Designing a minibinder against the KorC repressor

The binder in this study covers a largely hydrophobic surface on the KorC repressor protein from Halopseudomonas xinjiangensis. Target helices supply alanines, leucines and aromatic rings, and the neighboring loops add more aromatics. The binder is a 64-residue miniprotein that meets this surface with two helices.

Target sequence: MEIPPPYTPKQAYVPTVSLLPYDGGWQAPDREAVRAVLTKAKLDPRLASDFLGVSRKEVNRWTTGEGDVPFACWALLCWRAGVGFTEVWW

Starting binder sequence: QSPRERGLEHVGKYVIKLYKKNKGSKGKRKKIKRPLKAIAKIIKPYVKTNPDLARLYKEIERIL

All structures and changes in binding described here are computed predictions, and none has been checked by measurement.

At the start, the binder's first helix sets R4 and L8 against target W79, R6 and H10 against target W90, V11 against target A75 and F85, Y14 against target Y22 and F71, and V15 against target A72. Its second helix covers a patch that includes target F51, L52 and L76.

Each candidate is made by mutating the incumbent, the best design so far. Residues belong to the binder unless they are marked as the target's.

1. What does Y14->L + A38->G do? Predicted affinity falls, and the calculation cannot place the binder reliably. In the incumbent, Y14 lies against target Y22 and F71, and A38 against target L52. Losing an aromatic ring could cost packing, and glycine could loosen the second helix, but the two effects cannot be separated. The starting design stays.

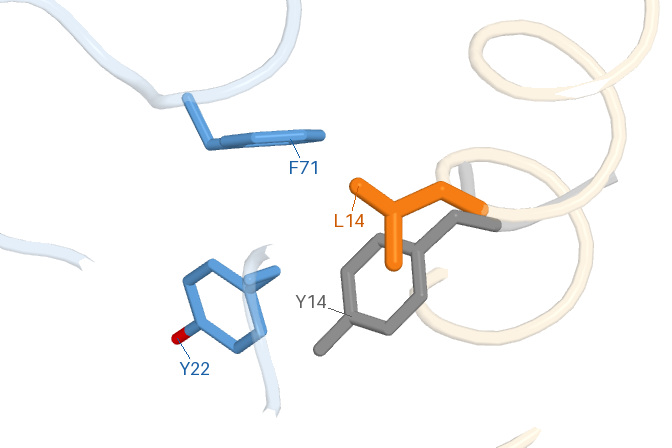
Y14->L is overlaid on the earlier pose, with the old side chain in gray, the new one in orange, and target Y22 and F71 in blue. These views use one predicted model apiece and draw its polar contacts as dashes; only those that persist from model to model count as bonds in the text.

2. How does R4->L + K17->A fare? It is disfavored by the calculation and dropped, with no dependable bound arrangement. R4 packs against target W79 and hydrogen-bonds with it, whereas K17 only grazes target D23. Leucine lacks arginine's reach and polar tip, which makes position 4 the likelier cause, though this pair cannot prove it.

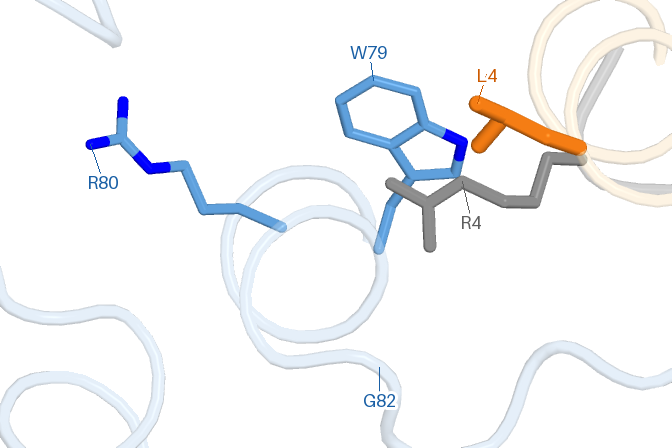
R4->L is superimposed on the earlier pose beside target W79, R80 and G82.

3. What follows from G7->A + P35->I? The modelled interface improves. G7 hardly reaches target F85 and W90, while A7 rests on target F85 and W89. P35 sits on target A72, and I35 only brushes target L52, A72 and C73. Nearby, Y14 gains contact with target A72 as V15 loses it. Glycine and proline both tend to destabilize helices, so replacing them may help the fold as well. Both mutations are carried forward.

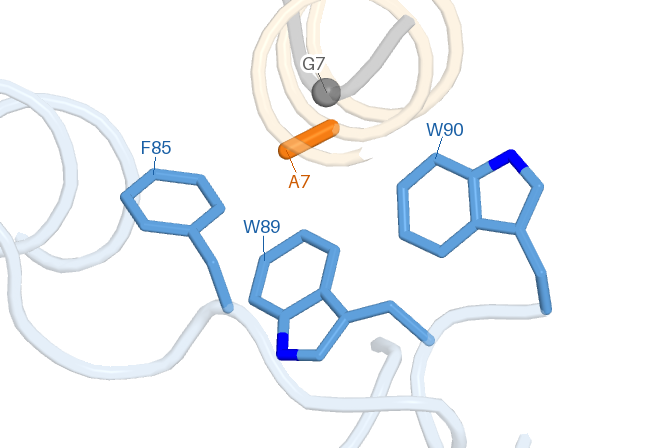
G7->A is shown with target F85, W89 and W90.

4. Where does A7->E + L18->N lead? Predicted affinity rises sharply, making this the incumbent. The binder shifts, and position 7 goes from touching target F85 and W89 to lying against target W79, F85 and W90. Glutamate's methylene groups may suit those rings while leaving its charge exposed. Hydrogen bonds are gained from R4 to target W79 and from H10 to the backbone of target W89, although some packing on target F71 and A72 is lost. Neither L18 nor N18 makes a lasting contact here, but an indirect contribution remains possible.

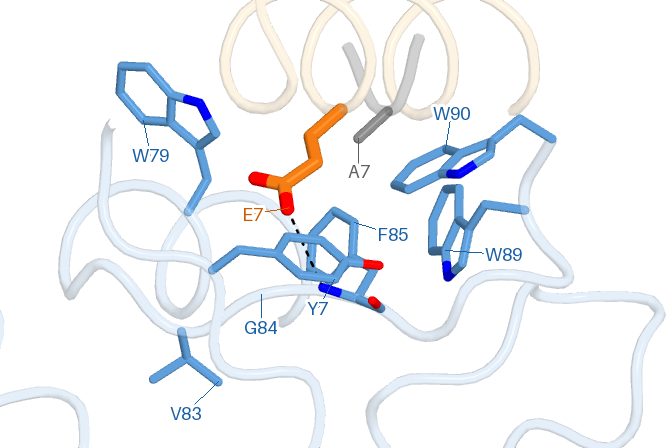
A7->E appears among target residues including W79, F85, W89 and W90.

5. What is the effect of P3->Q + R4->K? The pair is predicted to weaken binding greatly and is discarded. Position 3 has no consistent contact before or after, and K4 keeps the same kinds of interaction with target W79 as R4. Further along the helix, H10 loses its hydrogen bond to the backbone of target W89. These contacts do little to explain so large a drop.

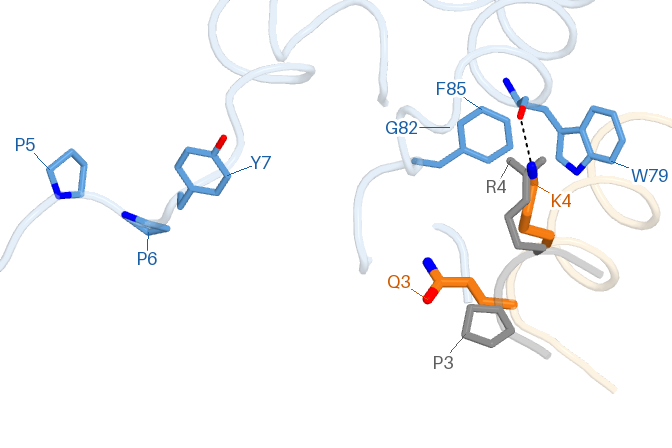
P3->Q + R4->K is drawn with target P5, P6, Y7, W79, G82 and F85.

6. How does the calculation treat E7->F + Y46->F? It strongly disfavors the pair, so the incumbent holds. F7 keeps glutamate's packing partners and adds target A75 and W89, while F46 gives up tyrosine's faint touch on target W79. Meanwhile R4 loses a hydrogen bond to target W79, and both H10's hydrogen bond and V11's packing with target W89 disappear. The bulky ring may win its contacts at its neighbors' expense.

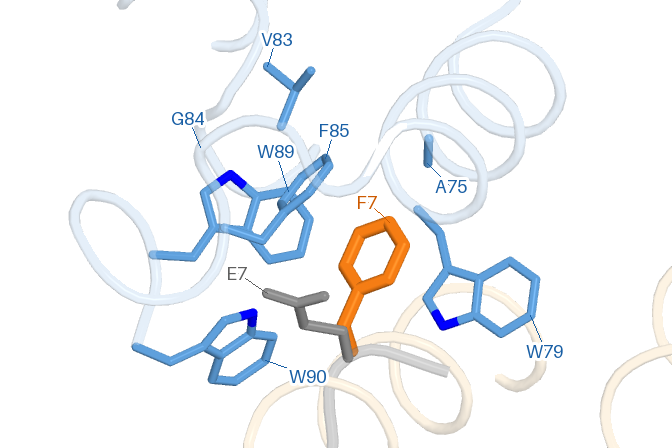
E7->F is shown with target A75, W79, F85, W89 and W90.

7. What does Y14->H do on its own? The modelled interface improves greatly. In the incumbent, Y14 sits against target P21, F71 and W89. Histidine keeps those partners and adds a hydrogen bond to the backbone of target W89. The gain belongs to this single mutation, probably because the smaller ring still packs well while placing a nitrogen within reach of that backbone. H14 is kept.

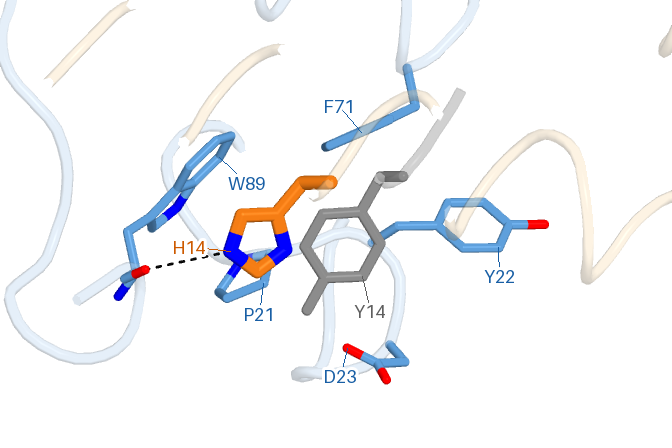
Y14->H is seen beside target P21, Y22, D23, F71 and W89.

8. What comes of A38->V? Predicted affinity is essentially unchanged, and alanine stays. A38 now only skims target F51 and L76, whereas valine settles against target L52 and L76. A larger hydrophobic group is a reasonable match for these leucines, but the added contact brings no evident benefit.

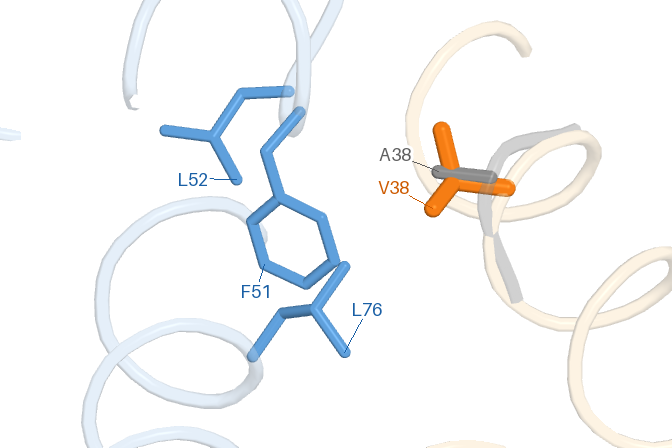
A38->V is pictured with target F51, L52 and L76.

9. How does E7->D + K31->R compare with the incumbent? Predicted affinity falls, and neither mutation is kept. In the incumbent, E7 packs only against target W90. With D7 the binder shifts, and the aspartate hydrogen-bonds to target Y7, T86 and the backbone of target F85. R6 gains a salt bridge to target E87, but R6 and H10 leave target W90, and H14 leaves target P21. R31 loses lysine's marginal contact with target E58. The new polar interactions apparently do not repay the lost packing.

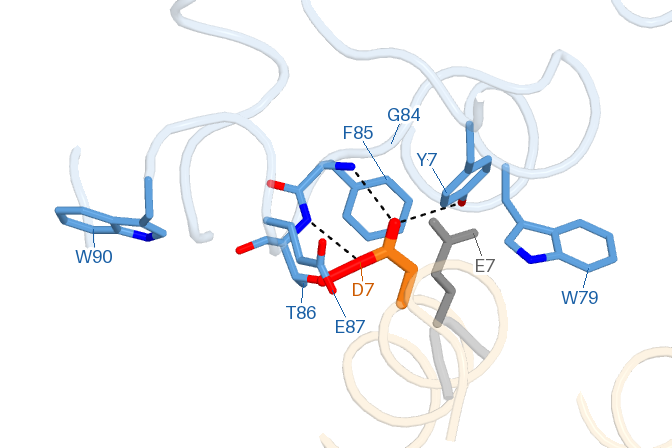
E7->D is displayed with target Y7, F85, T86, E87 and W90.

10. What happens with K17->H + A38->F? The modelled interface deteriorates severely, leaving no trustworthy placement, and the candidate is set aside. The incumbent's K17 forms a salt bridge with target D23, which a shorter, mostly neutral histidine is unlikely to maintain. Phenylalanine may also be too large for alanine's place beside target F51 and L76. Either could be responsible.

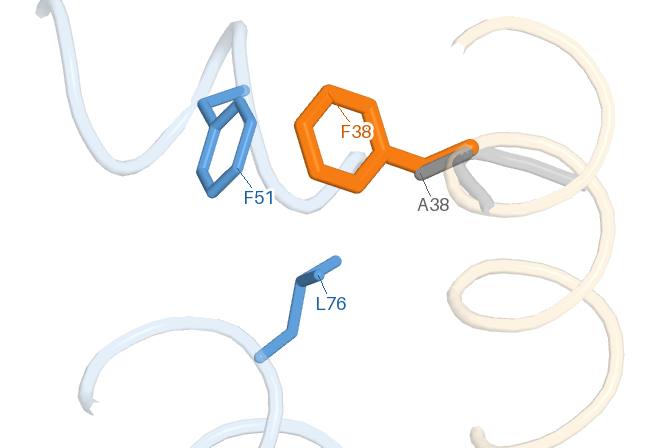
A38->F is laid over the earlier pose next to target F51 and L76.

11. What about H10->Y + H14->I? This pair is predicted to weaken binding and is not retained. H10 lies against target W89 and W90, while Y10 packs against target P21, F71 and W89 and hydrogen-bonds to the backbone of target Y22. I14 touches target Y22 and F71 but lacks histidine's bond to target W89. Although E7 gains contacts, V11 and V15 come off target A75 and A72, respectively. Tyrosine seems to take over H14's site, perhaps at a cost to the fit of the whole helix.

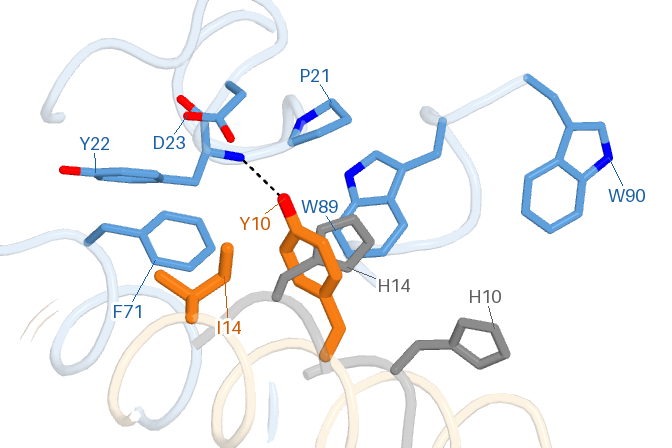
H10->Y + H14->I is shown with target P21, Y22, F71, W89 and W90.

12. What results from R6->D + R34->E? Predicted affinity drops steeply, no convincing complex emerges, and the incumbent remains. R6 rests on target W90, and R34 lightly touches target L52 and G53. Aspartate is a poor substitute for arginine against a tryptophan ring, and two charge reversals could also upset electrostatics within the binder or across the interface.

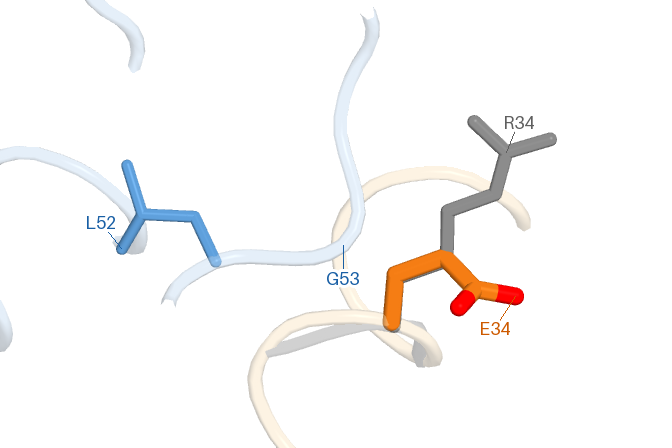
R34->E is mapped onto the earlier pose near target L52 and G53.

13. How does V11->P + A38->I turn out? It is heavily disfavored by the calculation and rejected, with the binder's position left uncertain. V11 sits against target A75 and F85, while A38 has only glancing contact with target F51 and L76. Proline in the middle of the first helix is the natural suspect, since it removes a backbone hydrogen bond and promotes a kink. Crowding by I38 cannot be excluded.

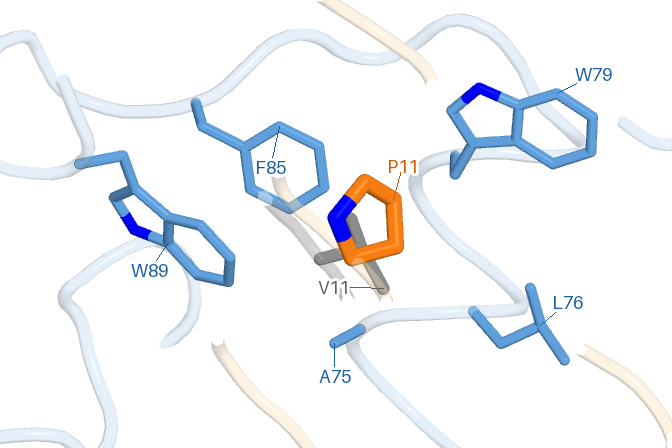
V11->P is overlaid on the earlier pose with target A75, L76, W79, F85 and W89.

14. What does L8->Q + V15->A bring? The modelled interface deteriorates drastically, with no well-defined binding mode, so the incumbent stands. L8 leans on target W79 and V15 on target A72. One mutation makes a hydrophobic contact polar and the other shortens one, which together probably erode the nonpolar face of the first helix.

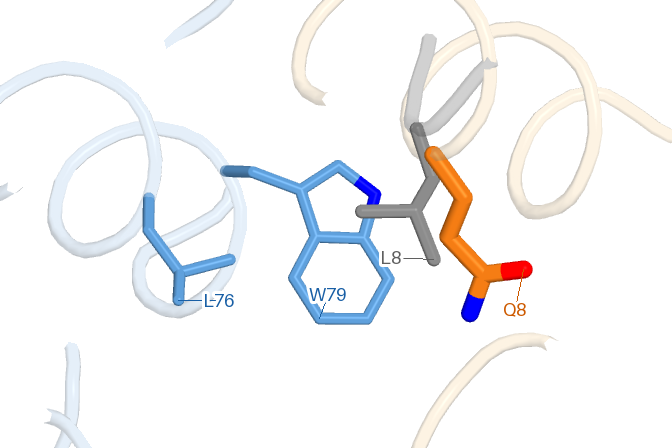
L8->Q is superimposed on the earlier pose beside target L76 and W79.

15. How does the interface respond to A38->L + I39->V? Predicted affinity falls, and the pair is dropped. L38 turns alanine's light touch into packing against target F51, L52 and L76, and V39 still meets target L76 as I39 does. However, I35 loses target L76, I42 loses target F51, and H14 loses its hydrogen bond to target W89. Leucine may compete for surface that its neighbors already cover, or the shorter valine may change how the helix sits.

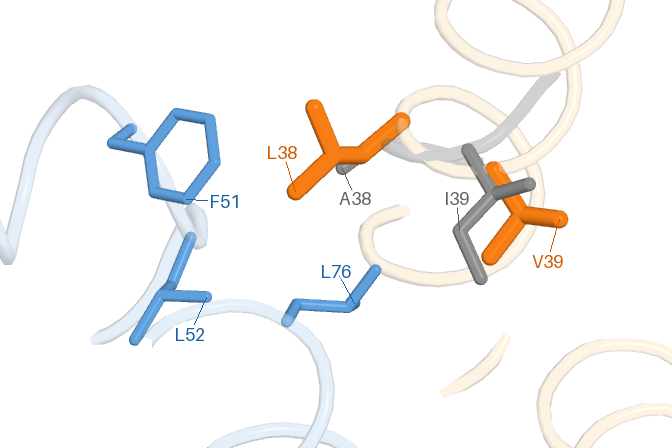
A38->L + I39->V is drawn with target F51, L52 and L76.

16. What is the outcome of K21->D + I35->A? It is disfavored by the calculation, leaving the incumbent in place. D21 keeps lysine's packing against target Y22 and adds a hydrogen bond to it. The incumbent's I35 nestles among target L52, A72, C73 and L76, but alanine reaches only target A72. Emptying that hydrophobic site plausibly outweighs the new bond.

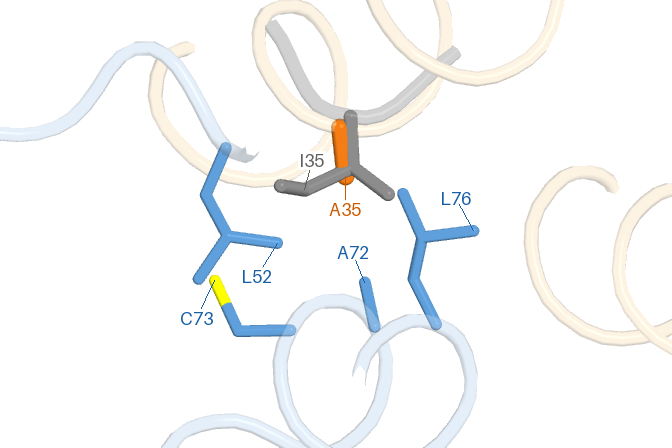
I35->A is shown with target L52, A72, C73 and L76.

The best design overall is candidate 7, which differs from the start by G7->E + Y14->H + L18->N + P35->I. Its predicted binding is far better than that of the starting design, and its interface is modelled with confidence.

Final binder sequence: QSPRERELEHVGKHVIKNYKKNKGSKGKRKKIKRILKAIAKIIKPYVKTNPDLARLYKEIERIL

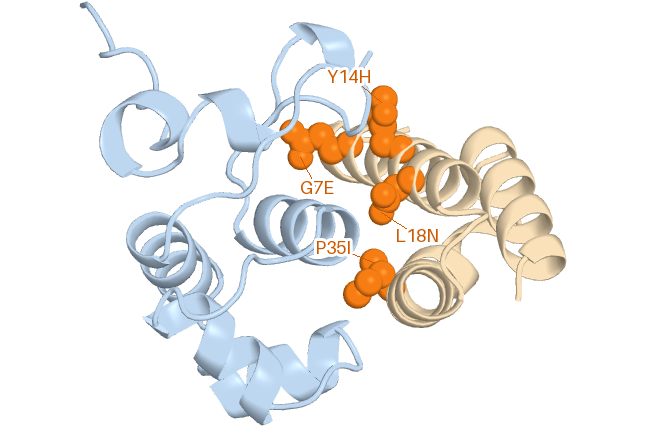
The whole final complex shows the target in pale blue and the binder in pale orange, with side chains that differ from the start as orange spheres.

So what does this target want from a binder? The predictions favor two unbroken helices with a hydrophobic face. On the first, L8, V11 and V15 cover target W79, A75, F85 and A72. On the second, I35 fills the site formed by target L52, A72, C73 and L76, while I39 and I42 extend the coverage over target L76, F51 and W79. Alanine or valine is enough at position 38.

Around that face, the predictions favor polar side chains that can also lie against aromatic rings. The clearest case is histidine at 14, which combines ring packing with a hydrogen bond to the backbone of target W89. Support for the others comes from paired mutations and is less certain: arginine at 4 for target W79, then R6, E7 and H10 for target W90, N18 and K21 for target Y22, and a positive K17 opposite target D23.

The calculation disfavors candidates that put glycine or proline into the helices, reverse the arginines' charges, or trim the hydrophobic face. It also disfavors those with phenylalanine or aspartate at 7, or anything larger than valine at 38, though each of these comes with a second mutation. On this surface, the predictions argue against adding contacts at one position when its neighbors lose theirs as a result.